Student: The target is a DUF3617 family protein from Pseudomonadota, or possibly one domain of it.

Its sequence is: MLRNRSGLVAVTLFLLSSPAGADDLDVLQGKFAFNWHANPGRQKCVKVAGPLLTSFKSTGYRCDLTAQSNTSSGASARTCTEVKGQNPKEYLVFDTLRACERERKTQESNGEG

The starting minibinder is: MARYLEKFEYANGLAAYDIKVKKGGILVDVTVSERGRIDSPEALERIKERLEERARQRVEELLAQ

Co-folded model of the target and the binder:
């Protein structure tokens, strides 16, 4: 009986990544983020406000406020992921600028070696 | 060293571990899961460790292609 071990993998991603409502995303205002799918050395962490927060609230993004992800530096981050696109962005969102920049620099150091 | 992001979740009797790794412009995204009731911090940690190991092995297999 080949009850496959990998057949459940794709389904569980959607069940565990429930999107938050737009008003719930206000908890991200003032936090700091960078797009880890782009080159970390060619960007800086930015404050989540204005157009970026508006984008996260749009149908073009899905944010996960219920679980935090462990990152390369060991810091925890929330994620906001672009829904469509050939190269969809995924922002890692941190409580402080220091945590965000530490992860960005860690990925810069590790991603090339 | 590849860049990575890891997440563990437990909801509705399903534990899941997700690993995303970006290397050379390619994104590998693996989720492994296991159903079960988790009644203690020790049981949660054991399941998390088991799923993490499975997910890491699957990532290595995919990156070797």
């Amino acid at each position: 009986m080949l009850r496959n071990r990998s057949g459940l993998v794709a389904v569980t991603l959607f069940l565990l990544s429930s999107p938050a409502g737009a008003d719930d995303l206000d908890v991200l205002q003032g936090k700091f983020a960078f797009n880890w799918h782009a080159n970390p050395g060619r960007q800086k962490c930015v404050k989540v406000a204005g157009p970026l927060l508006t984008s996260f609230k749009s149908t073009g993004y899905r944010c996960d406020l219920t679980a935090q992800s462990n990152t390369s530096s060991g810091a925890s981050a929330r994620t906001c992921t672009e829904v469509k696109g050939q190269n969809p962005k995924e922002y890692l969102v941190f409580d402080t600028l220091r945590a965000c920049e530490r992860e960005r620099k860690t990925q810069e150091s590790n991603g090339e070696g | 060293m590849a860049r990575y992001l890891e997440k563990f979740e437990y909801a509705n009797g399903l534990a899941a571990y997700d690993i995303k790794v970006k290397k050379g412009g390619i994104l590998v995204d693996v989720t492994v899961s296991e159903r079960g009731r988790i009644d203690s911090p020790e049981a949660l940690e054991r399941i998390k460790e088991r799923l993490e190991e499975r997910a890491r092995q699957r990532v290595e297999e995919l990156l070797a292609q």

What does the site look like?

Tutor: The target offers strand residues including D64, S69, N70, T71, E90 and L92, loops carrying W36, H37, A67 and S72, and a helix with Q107 and N110. All structures and binding changes here are model predictions, not observations. Each trial mutates the template, meaning the best binder so far.

Student: What does K22D do in the first trial?

Tutor: Predicted affinity is about unchanged, so the template stays. The binder's K22, in its second strand, lies against the target's W36 and H37. Aspartate is shorter and oppositely charged, but the variant has no reliable placement, so its contacts are uncertain.

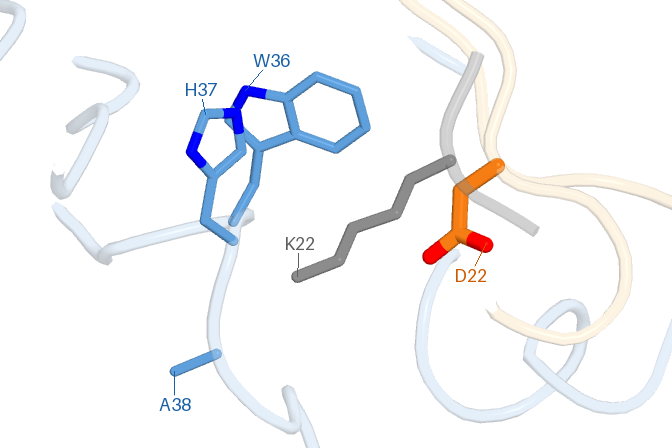
K22D near the target's W36, H37 and A38, with the old side chain gray, the new one orange and target residues blue. In every panel, a dashed line is a polar contact in that particular model; the description keeps to bonds found in a majority of the models.

Student: What about L5S, E6F, V21T and T31E together?

Tutor: That variant is predicted to bind worse and is dropped. In the binder's first strand, L5 rests on the target's W36, S69 and L92, and E6 pairs backbones with the target's N70. The other two positions make no lasting contact. Small, polar serine may give up useful hydrophobic packing, but four changes and an uncertain pose leave the cause open.

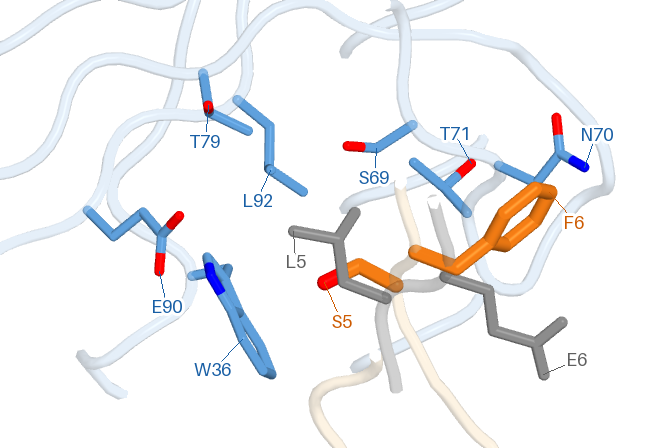
L5S and E6F, overlaid on the earlier pose, near the target's W36, S69, N70 and L92.

Student: And Y4W, E9L, K20R and R54E?

Tutor: Predicted affinity is lower, and the template stands. In it, Y4 touches the target's S72, E9 sits near the target's D64, and K20 forms a salt bridge with the target's E90. The binder's helix residue R54 only grazes the target. The variant cannot be placed with confidence, so its contacts explain nothing.

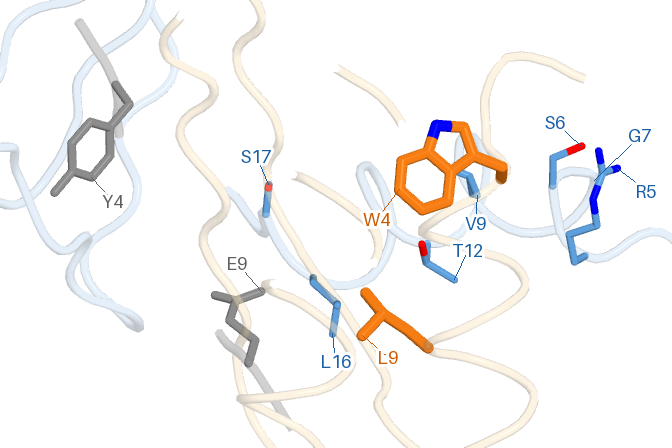
Y4W and E9L, overlaid on the earlier pose, with target residues including R5, V9, L16 and S17.

Student: What happens with L5I alone?

Tutor: It is predicted to bind better and becomes the template. Isoleucine keeps leucine's contacts with the target's W36, S69 and L92 and adds T71 as the pose shifts. It is equally hydrophobic but branches nearer the backbone, which suits a strand and probably fits this patch more closely.

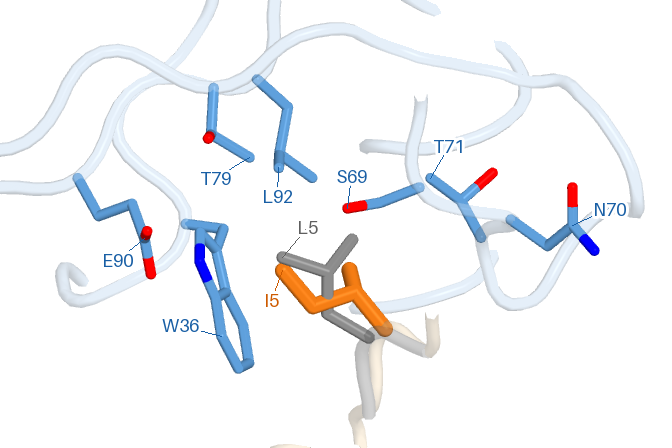
L5I among the target's W36, S69, T71 and L92.

Student: How do Y4P, E9S, K20R and S33I fare?

Tutor: Predicted affinity is far lower, so none is kept. The binder's Y4 hydrogen-bonds through its backbone to the target's S72, and proline, which lacks an amide hydrogen, could disrupt that strand edge. This is only a suspicion: the pose is unreliable, the residues facing the target's D64 and E90 also change, and so does the binder's non-contacting S33.

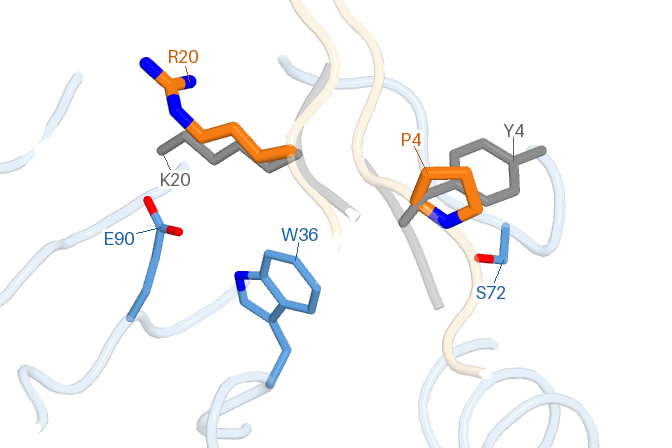
K20R and Y4P, overlaid on the earlier pose, with the target's W36, S72 and E90.

Student: What comes of Y4R, E9K and L27F?

Tutor: This design is predicted to bind far better, and all three are carried forward. The binder's E9 had put a negative charge beside the target's D64. K9 instead forms a salt bridge with it and hydrogen-bonds to the target's T66 and S17. The binder's R4 pairs backbones with the target's S72, while F27, in the third strand, packs on the target's W36 as leucine did.

Student: Is the charge reversal responsible?

Tutor: Turning repulsion into attraction is a plausible reason, but no variant isolates it. The pose also shifts, bringing the binder's L14 against the target's L16 and costing the binder's K22 a hydrogen bond to the target's H37.

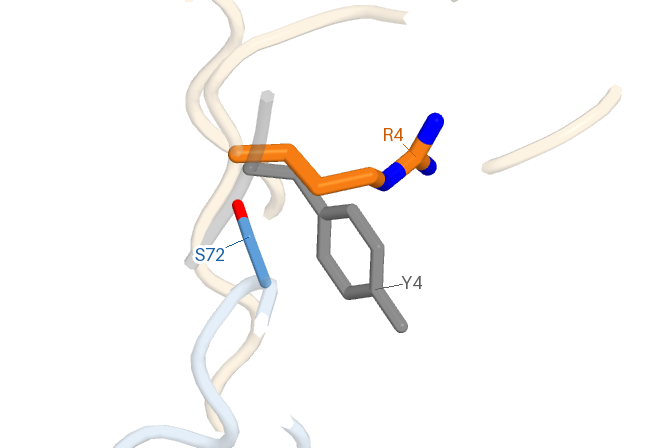
Y4R beside the target's S72, with the old binder overlaid on the new pose.

Student: What does K7S do?

Tutor: It is predicted to bind far worse, so lysine stays. The binder's K7 bridges to the target's D64 and lies on A67, whereas short, neutral serine rests only on the target's S69. The binder's K9 and L14 also lose their contacts with the target's S17 and L16. Reach and positive charge both seem valuable here.

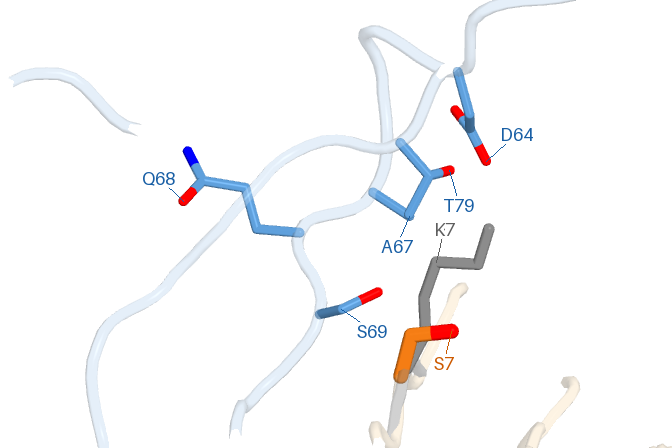
K7S near the target's D64, A67 and S69.

Student: And I5W, I26F and V30L?

Tutor: Predicted affinity falls steeply, and the template is unchanged. The binder's I26 and V30, in the third strand, have little or no target contact, while I5 sits against the target's W36, T71 and L92. Tryptophan may be too bulky there, though no dependable pose confirms it and the other mutations could disturb the fold.

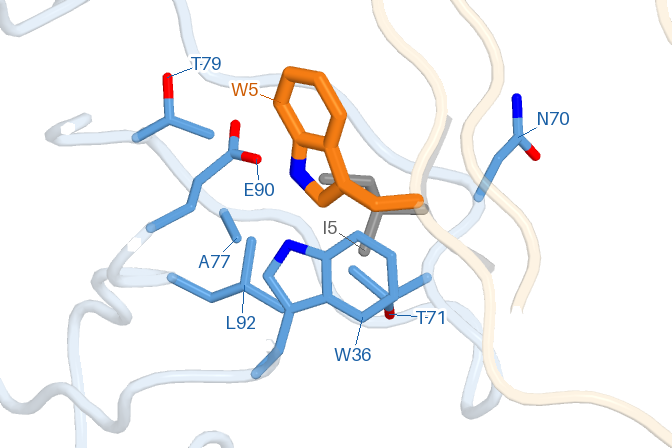
I5W with the target's W36, T71, E90 and L92.

Student: What about R4L, K20Q and F27L?

Tutor: The variant is predicted to bind worse and is set aside. The binder's L4 keeps the backbone bonds to the target's S72. Q20 trades lysine's salt bridge with the target's E90 for hydrogen bonds to E90 and H37, and L27 only brushes the target's W36 and H37. Lost charge pairing or thinner aromatic packing could each contribute, even though the binder's K22 regains its bond to H37.

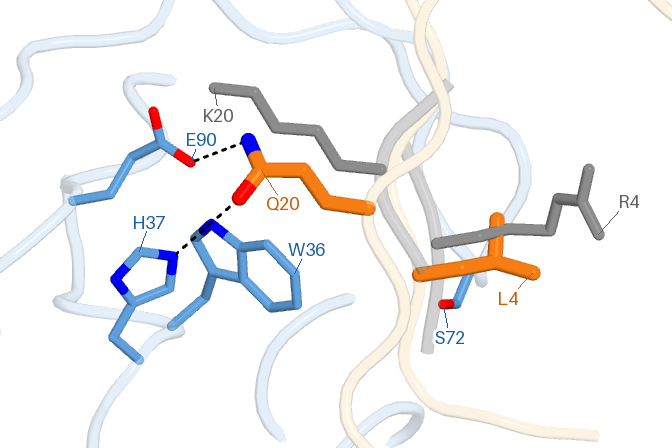
R4L and K20Q with the target's W36, H37, S72 and E90.

Student: What is the result of M1D?

Tutor: Predicted affinity is much lower, so it is not kept. The binder's terminal M1 lightly touches the target's N110 and E112, and aspartate grazes only N110. The pose shifts, and the binder's R3, L14 and K22 lose packing on the target's N110, L16 and H37, respectively. A negative charge near E112 may be unwelcome.

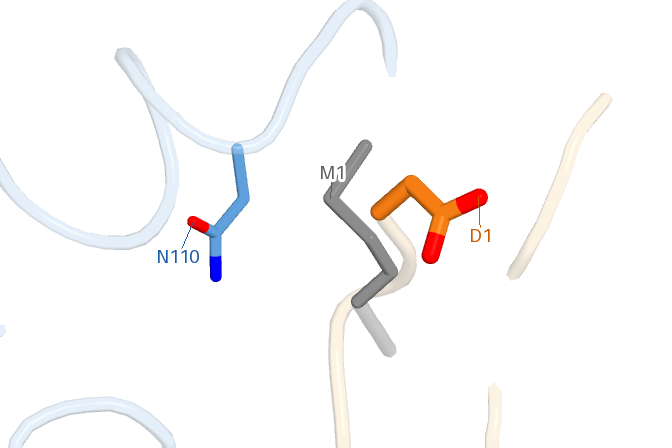
M1D beside the target's N110.

Student: And A2I?

Tutor: It is predicted to bind far worse, and alanine remains. The backbone of the binder's A2, in the terminal loop, hydrogen-bonds to the target's N110. Isoleucine loses that bond, and the binder's R3 loses one to the target's Q107. The larger side chain may keep this end from settling against the target's helix.

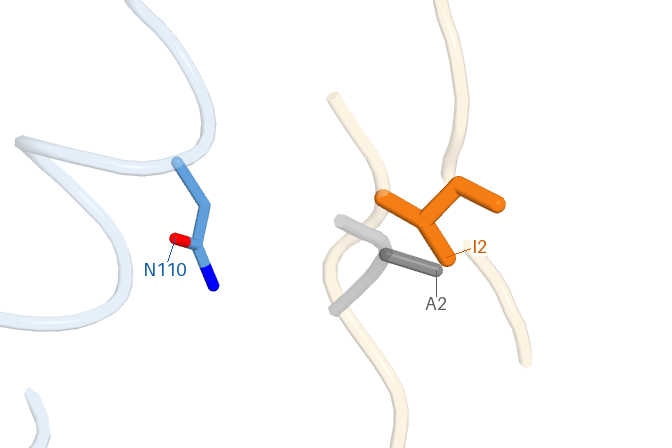
A2I beside the target's N110.

Student: How does L62F fare?

Tutor: Predicted affinity is much the same, so the template holds. L62, in the binder's helix, touches the target's V9, while phenylalanine makes no lasting contact. That hydrophobic contact apparently contributes little.

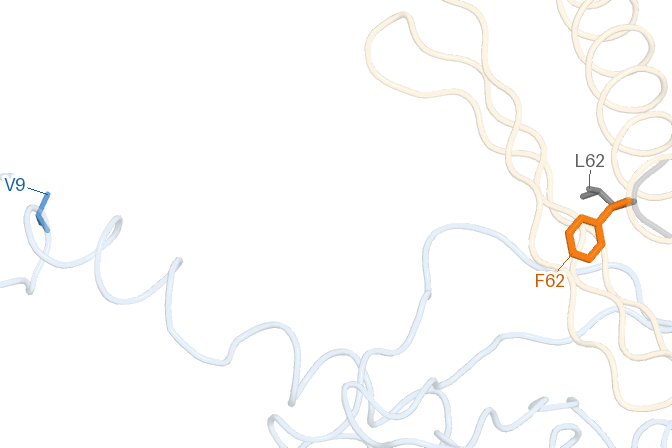
L62F with the target's V9.

Student: What about M1K, N12D, A16S and I47V?

Tutor: Predicted affinity is higher, and this becomes the template. The binder's K1 packs against the target's N110, which methionine only grazed. D12 in a loop, S16 in the second strand and V47 in the helix make no persistent contact. The pose shifts, and the binder's I5, K9 and L14 lose touch with the target's S69, S17 and L16, respectively. Lysine may suit the acidic neighborhood of the target's E112, consistent with M1D, but it cannot be credited alone.

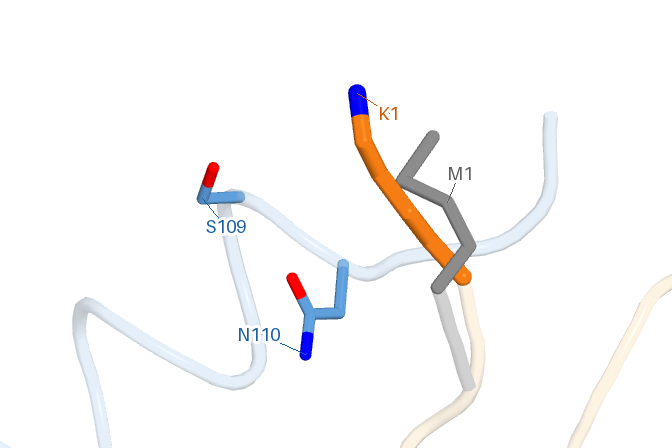
M1K beside the target's S109 and N110.

Student: What follows from K1M, R4Y, I5L and K9R?

Tutor: That combination is predicted to bind much worse and is discarded. The binder's M1 still packs on the target's N110, but Y4 loses the backbone pairing with the target's S72, despite still hydrogen-bonding to it and to Q107. L5 loses the target's T71, and R9 keeps the bridge to the target's D64 without the bond to T66. New contacts, including backbone pairing between the binder's F8 and the target's Q68, evidently do not compensate. The result agrees with L5I, though the causes are mixed.

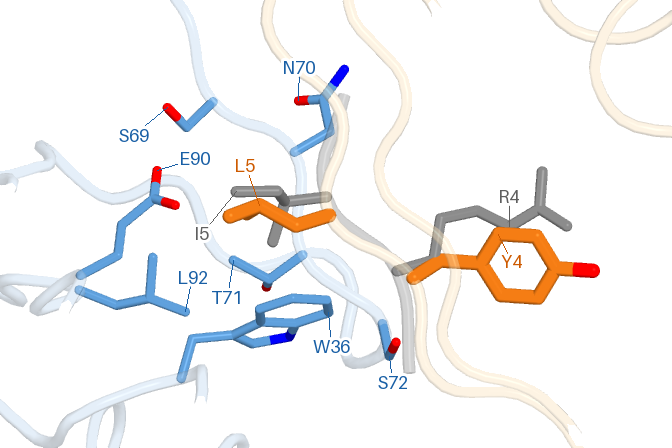
I5L and R4Y with the target's W36, T71, S72 and L92.

Student: What does R3T do?

Tutor: Predicted affinity is lower, so arginine stays. The binder's R3 hydrogen-bonds to the target's Q107 and the backbones of W36 and A38, and packs on W36, P40, Q107, N110 and G111. Threonine keeps the packing on W36 and Q107 and bonds to N110, but seems too short to tie loop and helix together as well. As the pose shifts, the binder's K22 gains contacts, while its A2, R4 and K7 lose bonds to the target's N110, S72 and T79, respectively.

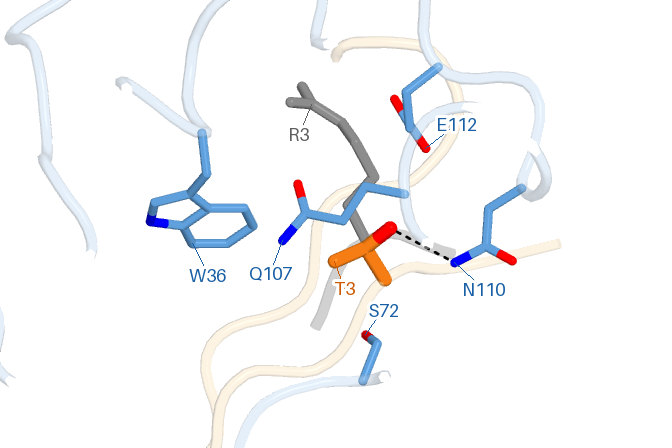
R3T near the target's W36, Q107 and N110, with the old binder overlaid on the new pose.

Student: And I5Y, E6Q, K22T and G24H?

Tutor: The design is predicted to bind far worse, and none is retained. These mutations alter the binder residues facing the target's L92, N70, H37 and, loosely, E112, in that order. Tyrosine at position 5 might crowd the patch, as suspected for tryptophan, but without a trustworthy pose the cause stays unresolved.

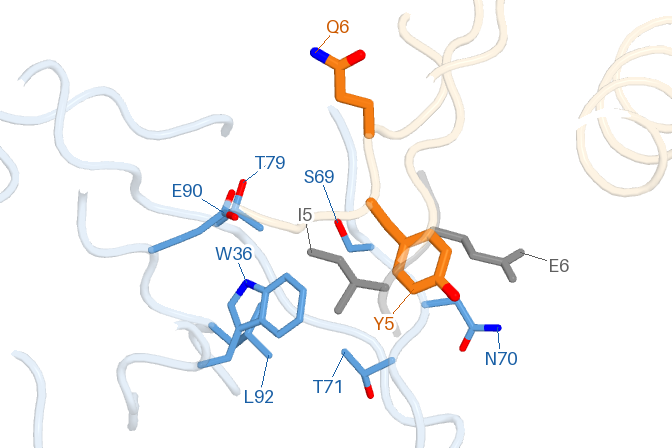
I5Y and E6Q, overlaid on the earlier pose, with the target's W36, N70, T71 and L92.

Student: What does A2I do on the present template?

Tutor: It is predicted to bind worse, though by less than before, and is dropped. Isoleucine only skims the target's S72 and N110. Alanine's backbone bond to N110 again disappears, as does the bond from the binder's R3 to the target's Q107, supporting a preference for a small residue.

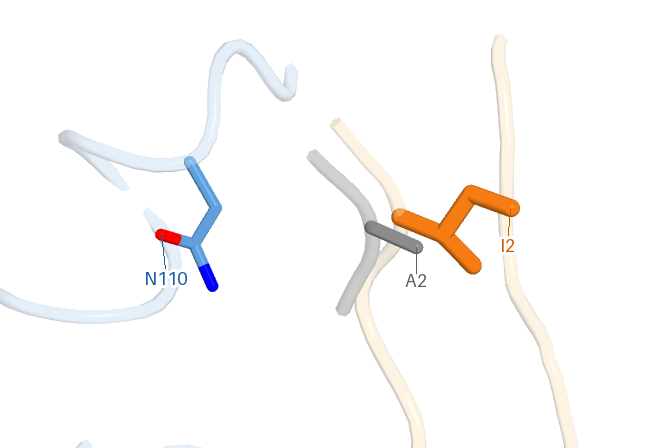
A2I on the later template, beside the target's N110.

Student: Which design is best overall?

Tutor: The one from trial 13, carrying M1K, Y4R, L5I, E9K, N12D, A16S, L27F and I47V. It is predicted to bind far better than the start, with a confidently modelled interface.

Its sequence is: KARRIEKFKYADGLASYDIKVKKGGIFVDVTVSERGRIDSPEALERVKERLEERARQRVEELLAQ

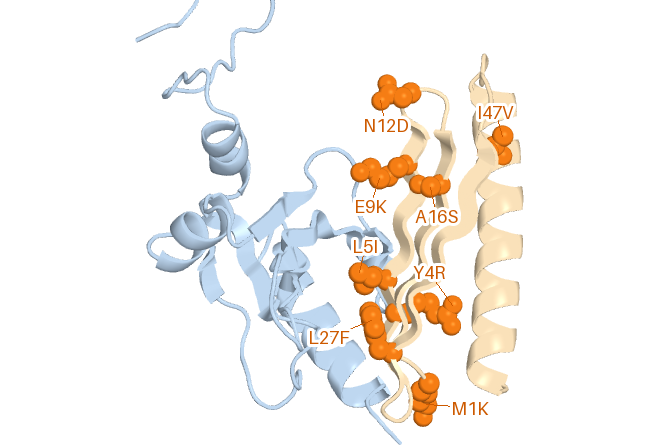
The final complex, with the target pale blue, the binder pale orange and side chains that differ from the start as orange spheres.

Student: So what does this target want from a binder?

Tutor: The predictions favor a first strand whose positions 4 and 6 pair backbones with the target's S72 and N70. Single mutations support a small residue at binder position 2, a long arginine at 3 spanning the target's W36 loop and Q107, isoleucine at 5 against the target's W36, T71 and L92, and lysine at 7 for the target's D64. Combined mutations suggest, less firmly, lysines at 1, 9 and 20 facing the target's N110, D64 and E90, and phenylalanine at 27 on its W36.

The predictions disfavor aspartate at binder position 1, bulk at 2, and short side chains at 3 or 7. More tentatively, they argue against proline at 4, serine or large aromatics at 5, and a negative charge beside the target's D64.